Designing a minibinder against a SiaC family protein

The surface covered by this binder was a helical patch on a bacterial SiaC family regulatory phosphoprotein domain-containing protein. It offered an aromatic and aliphatic region, with lysine, histidine and a run of acidic side chains nearby.

The target sequence was: MAKNTIFVLNTEKAMEIIRVEKTNNTPSIFIDEANMFCSIKGASFPEDAYPVYQHVLDWLGRVKEKLSSKLVIEFDYDFLNSISHKKVWQILDELKSMHNDGKDVSVVWYYLENDEDIMEAGEDLAELMNIPFKLIAKEV

The starting binder, 84 residues long, was: MRRRRRREPSLRELIIELLRRNLERLRDPGTPGGFRFEYLIERAAEILDELSHEGEDSDELFARALSLIRYLRRERRRLRRRAA

The two are predicted to dock like this:
Amino acid sequence: MAKNTIFVLNTEKAMEIIRVEKTNNTPSIFIDEANMFCSIKGASFPEDAYPVYQHVLDWLGRVKEKLSSKLVIEFDYDFLNSISHKKVWQILDELKSMHNDGKDVSVVWYYLENDEDIMEAGEDLAELMNIPFKLIAKEV
Amino acid sequence: MRRRRRREPSLRELIIELLRRNLERLRDPGTPGGFRFEYLIERAAEILDELSHEGEDSDELFARALSLIRYLRRERRRLRRRAA
Repeated sequence: MAKNTIFVLNTEKAMEIIRVEKTNNTPSIFIDEANMFCSIKGASFPEDAYPVYQHVLDWLGRVKEKLSSKLVIEFDYDFLNSISHKKVWQILDELKSMHNDGKDVSVVWYYLENDEDIMEAGEDLAELMNIPFKLIAKEV
Repeated sequence: MRRRRRREPSLRELIIELLRRNLERLRDPGTPGGFRFEYLIERAAEILDELSHEGEDSDELFARALSLIRYLRRERRRLRRRAA
């Protein structure tokens, strides 16, 4: 007599890991699709932000319709120029659209406690985007 | 009591609101600098007018808006230090 044991295996095999190395003027980017997590870290002052930040925007475009778990994006900037700031807003606008569609998304925004520029940028974004948004002070 | 619209604002509308908020923060009581308000208001009005006519160079216009927002924040901090 055969015994049936039923496993449910998650067979989604196209889970991405994306690693973009930091440079002197671009941040590191880490994307872990299995955990629905993205981290953007470092100084960001390129002349053209498209090549670096398009990794994040392309990934969000691929996952937004199938999202079934909490998605977290962390921003941990040392510095942020105007063009990079626009890319952050584009990313947040996409998250806001996903949030309005009922998806579980959230933002974590780090700032050094003595960095008023990064702190205020995070405060303005949190107030305007009206999505789950944590501001976390880092000790110097 | 005013009826509030429930539509979500576009990204352009959020930029306009953020710029407007930073201008208003310069009007806080005890902030000196009447000449600086006039200049900053003029710069912001130019950007707000351009944002109302969104064109093909939206990336450049967005960068100009953010540059002004950062300038307004720094000016506000400078003026507050002088008042302290």

All structures and effects described here came from prediction rather than measurement, and real binding may differ. Each design carried mutations in the binder and was compared with the template, the best design up to that point. The starting binder had no reliably predicted position on the target.

The first design carried S10R, in helix 1, and predicted binding was far stronger. The binder now settled on the target, with R10 against the target's D93. A long, positive side chain plausibly suited this acidic neighbor better than a short serine. This design became the template.

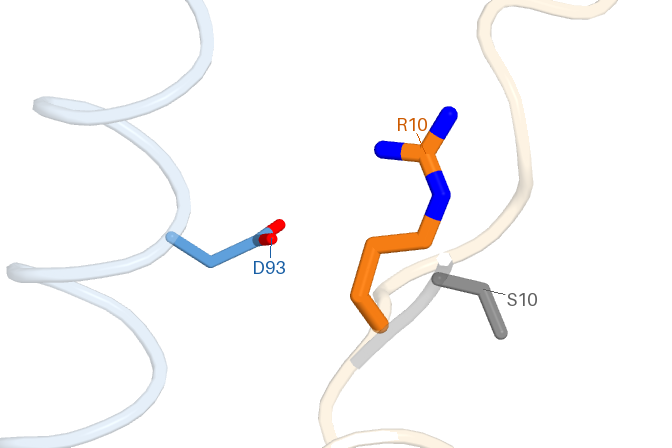
S10R beside the target's D93, with the old side chain gray, the new one orange and target residues blue. Dashes in these pictures mark polar contacts in a single prediction; a bond that most other predictions lack is treated as absent in the text.

D59Y and R73A, both in helix 3, were together predicted to be very harmful. In the template, D59 had touched the target's I83 and formed a salt bridge with K86, while R73 had lain against the target's E120 and paired with D124. Both charges were removed, and the binder lost its defined placement. Either mutation could have been responsible, and neither was kept.

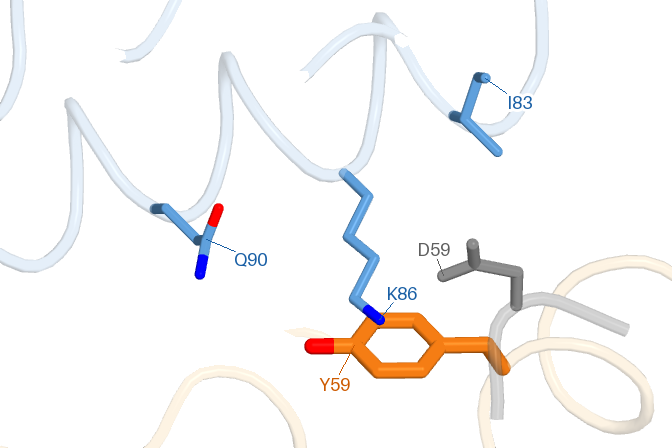
D59Y, with the variant laid onto the earlier pose, near the target's I83, K86 and Q90.

With R7E, L14Y and R21L in helix 1 and E38D in helix 2, predicted affinity rose. Unlike the arginine before it, E7 engaged the target, touching W89 and hydrogen bonding to Q90, although it sat near the like-charged D93. Y14 kept leucine's contacts with the target's W89, L128 and M129, reached L125 and hydrogen bonded to H85. L21 exchanged a salt bridge to the target's E127 for packing against D124, E127 and L128. Position 38 stayed out of contact. Fuller coverage of the hydrophobic patch may have helped, but no single mutation could be credited. All four entered the template.

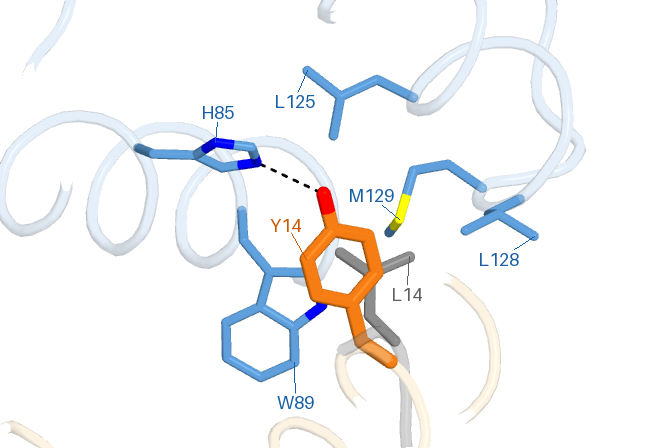
L14Y among the target's H85, W89, L125, L128 and M129.

Combining E7V with R81G, in helix 3, left predicted affinity about the same. Valine gave up the glutamate's contacts with the target's W89 and Q90, but also removed a negative charge near D93, so the effects may have canceled. R81 had only grazed the target's E116. The template was retained.

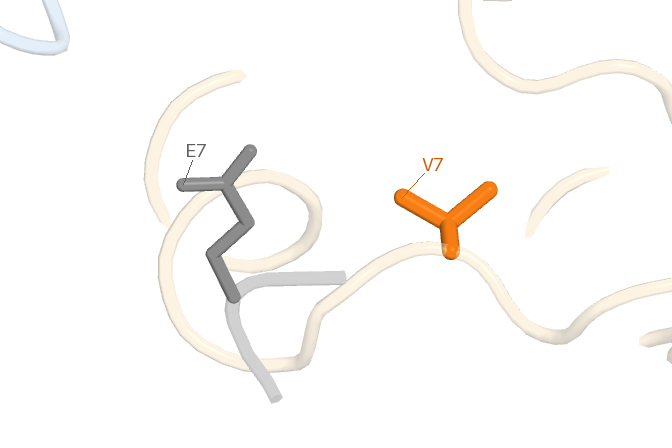
E7V, with the old binder laid onto the new pose and no target residue close enough to draw.

Predicted binding was far weaker with E17Y, D59K, R74Y and R77T. Binder E17 had rested on the target's L128. In helix 3, R74 had formed a salt bridge with the target's D117, and R77 with E116, D117 and E120. Both positive charges were lost, while D59K put a lysine where an acid had paired with the target's K86. No dependable complex emerged, perhaps because so much charge pairing was disrupted at once, and the set was discarded.

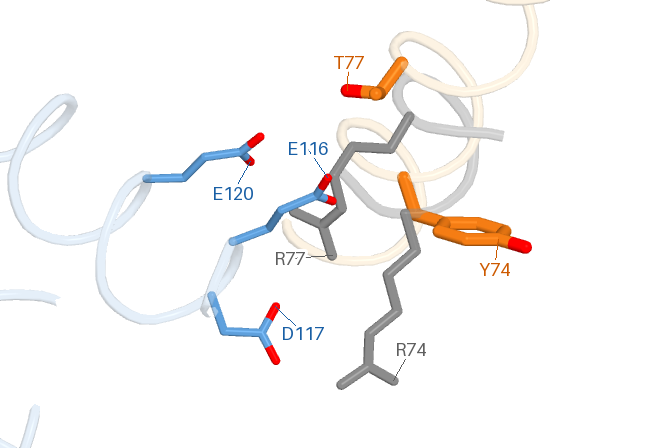
R77T and R74Y near the target's E116, D117 and E120.

G30A was predicted to be harmless, though it brought no gain. Neither glycine nor alanine at this loop position made steady contact with the target, and the template kept its glycine.

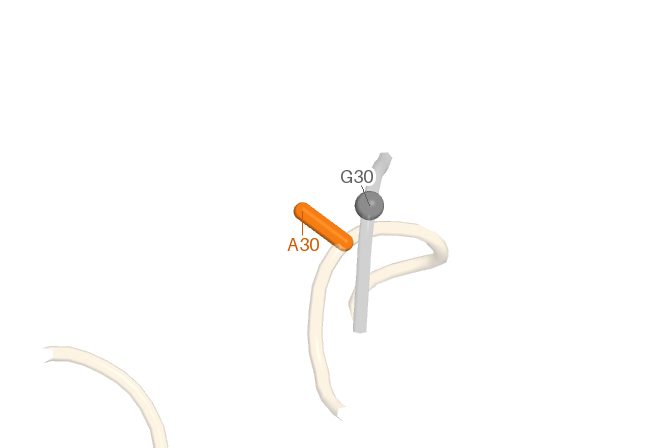
G30A, with no target residue close enough to draw.

The pair Y14H and L21Q was expected to reduce affinity sharply. Y14 had filled the patch around the target's W89, L125, L128 and M129, and L21 had also covered L128. With a smaller, more polar ring at 14 and an amide at 21, the binder could no longer be placed with confidence. Lost hydrophobic packing was a likely cause, although the two positions were not separated. Neither mutation was kept.

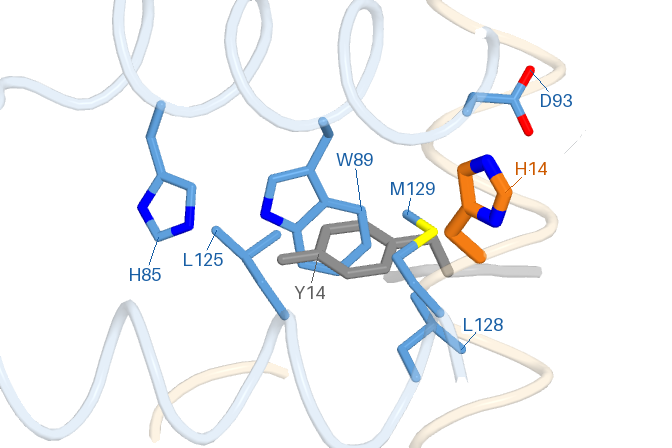
Y14H with the target's H85, W89, D93, L125, L128 and M129.

A design with E7R, L11F, L21T and A63S showed little change in predicted binding. In helix 1, R7 lost the contacts with the target's W89 and Q90, T21 only brushed E127 and L128, and F11 lay against K86 and W89 as leucine had. In helix 3, S63 added a hydrogen bond to the target's S82. Gains and losses may have balanced, and the template stood.

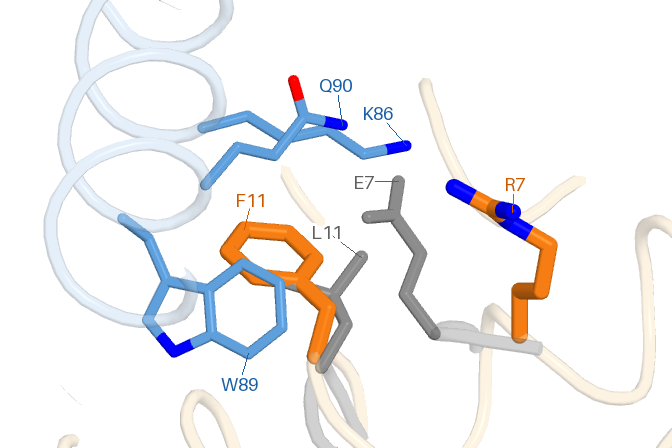
L11F and E7R near the target's K86, W89 and Q90.

Predicted affinity fell steeply with R25S and R73L. Binder R25, in helix 1, had formed salt bridges with the target's D124 and E127, and R73 had also paired with D124. The binder adopted a different pose, with S25 out of contact and L73 against the target's E127 and L128. Removing both arginines from this acidic edge may have released the original arrangement. The pair was dropped.

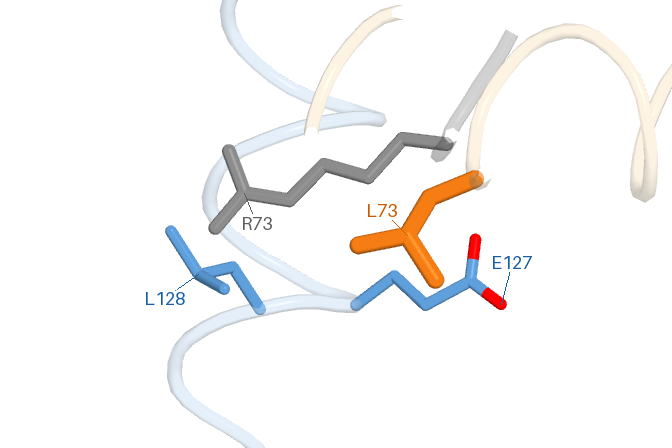
R73L near the target's E127 and L128, with the old binder laid onto the new pose.

On its own, L11F was expected to enhance affinity. The target partners remained K86 and W89, but a flat ring may have fitted the lysine chain and the indole better than leucine did. Elsewhere, binder E8 gained a salt bridge to K86 and R77 packed against E120, while binder F62 left K86 and R76 lost its bridge to E120. This design became the template.

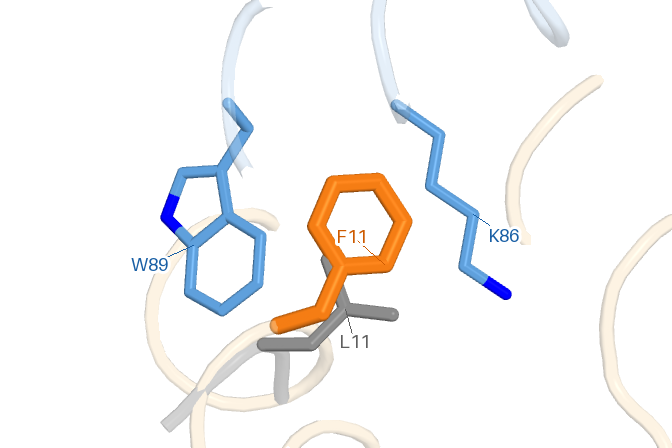
L11F against the target's K86 and W89.

G34S, in a loop, together with A63V made predicted binding much weaker. Position 34 had no steady target contact before or after, while V63 pressed against the target's S82, which alanine had only grazed. The pose changed, for reasons these contacts did not explain, and neither mutation was carried forward.

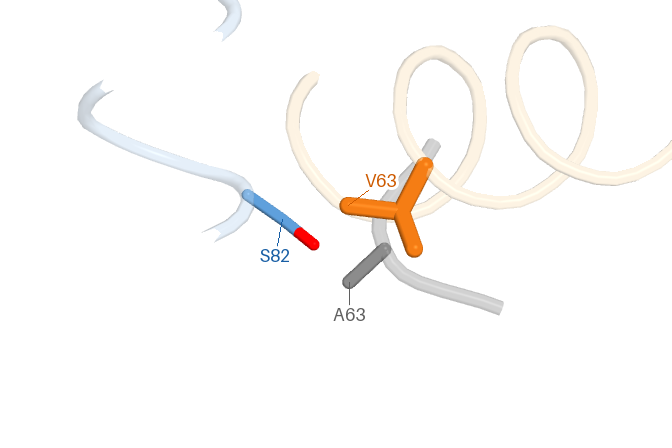
A63V beside the target's S82.

F11L, S58P, L66I and R73G were predicted to be harmless as a group. L11 touched the target's W89 but not K86, P58 in a loop stayed clear of the target, and I66 in helix 3 kept leucine's contacts with S82 and H85. G73 lost the salt bridge to the target's D124, so R73 was evidently not indispensable. New contacts from binder R10 to D93, and from F62 to H85 and K86, may have compensated. The template was unchanged.

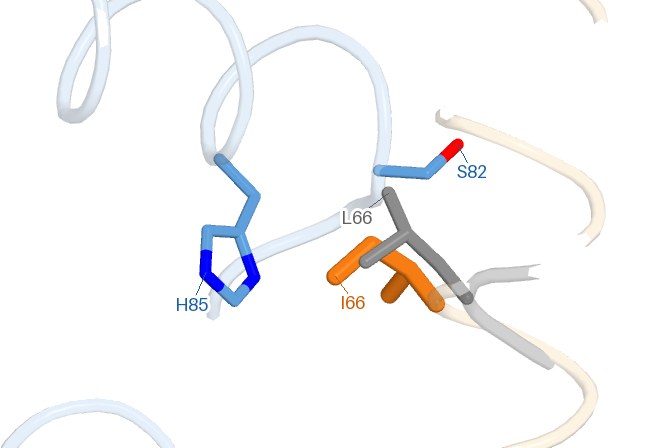
L66I beside the target's S82 and H85.

Predicted affinity held roughly level with F11L and R25F. L11 still met the target's K86 and W89, while F25 made no steady contact and gave up the bridges to D124 and E127. Other contacts shifted, with binder F62 and R76 gaining partners and E8 and R74 losing salt bridges. Thus R25 and R73 could each be spared in some settings, although the design lacking both had fared badly. The template kept F11 and R25.

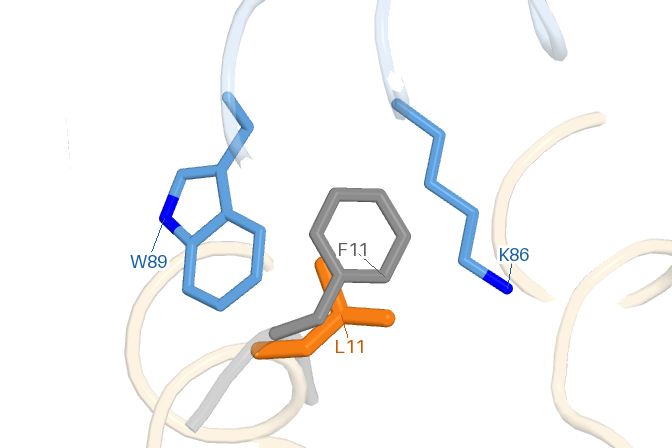
F11L against the target's K86 and W89.

Y14F, with F37A in helix 2, was predicted to be helpful. F14 lost the hydrogen bond to the target's H85 but still packed against H85, W89, L125, L128 and M129, suggesting that the ring mattered more than the hydroxyl. Position 37 had no steady target contact, though an indirect contribution could not be excluded. Both mutations joined the template.

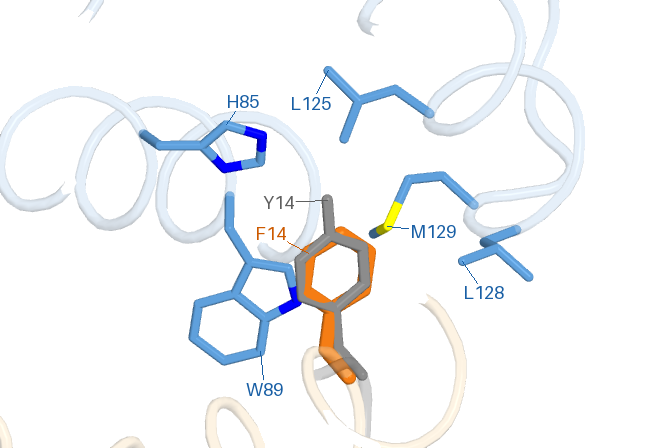
Y14F among the target's H85, W89, L125, L128 and M129.

L18N, in helix 1, made no clear difference to predicted binding. Asparagine lay against the target's D124 and L128, as leucine had. This border between charged and hydrophobic surface apparently accepted either side chain, and L18 was retained.

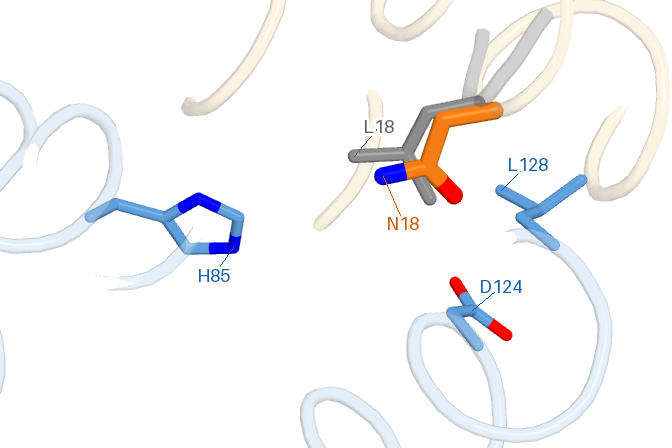
L18N near the target's H85, D124 and L128.

A63V alone was predicted to be harmless. Valine again made fuller contact with the target's S82 than alanine, without benefit, so it was not adopted. This pointed to G34S, or the combination, as the source of the earlier loss, although the template had changed in between.

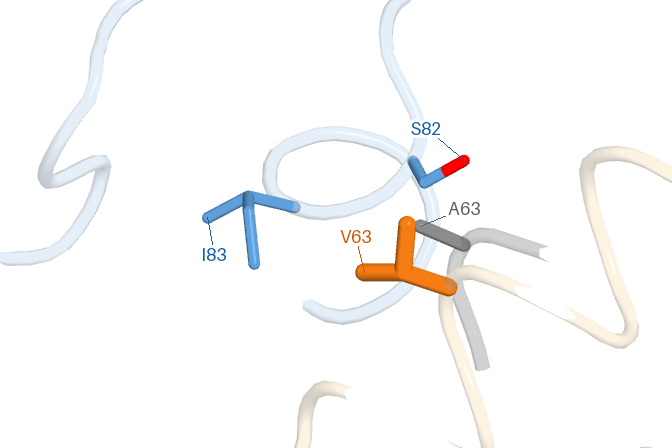
A63V beside the target's S82 and I83.

The best design overall was the template that followed Y14F and F37A. Relative to the start it carried R7E, S10R, L11F, L14F, R21L, F37A and E38D, with far stronger predicted binding and a confidently modelled interface.

Its sequence was: MRRRRREEPRFREFIIELLRLNLERLRDPGTPGGFRADYLIERAAEILDELSHEGEDSDELFARALSLIRYLRRERRRLRRRAA

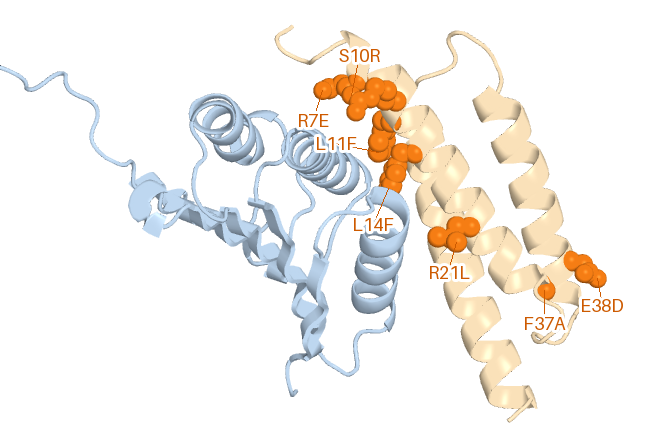
The whole final complex, with the target pale blue, the binder pale orange and side chains differing from the start as orange spheres.

For this target, the predictions favored a hydrophobic center on binder helix 1. Phenylalanine at 14 covered the target's H85, W89, L125, L128 and M129, and phenylalanine at 11 met K86 and W89, though leucine there was tolerated in some combinations. Leucines at 18 and 21 extended the packing over the target's L128, with room for some polar substitution, and leucine or isoleucine at 66 suited S82 and H85.

Around that center, the predictions favored complementary charges. Arginine at 10, the largest gain from a single mutation, paired with the target's D93. Binder E8 and D59 faced the target's K86, and arginines at 25, 73, 74 and 77 faced the acidic stretch from E116 to E127. The changes to avoid, all seen only in combinations, were making 14 and 21 more polar together, replacing D59 while also removing helix 3 arginines, losing R25 and R73 together, and pairing G34S with A63V.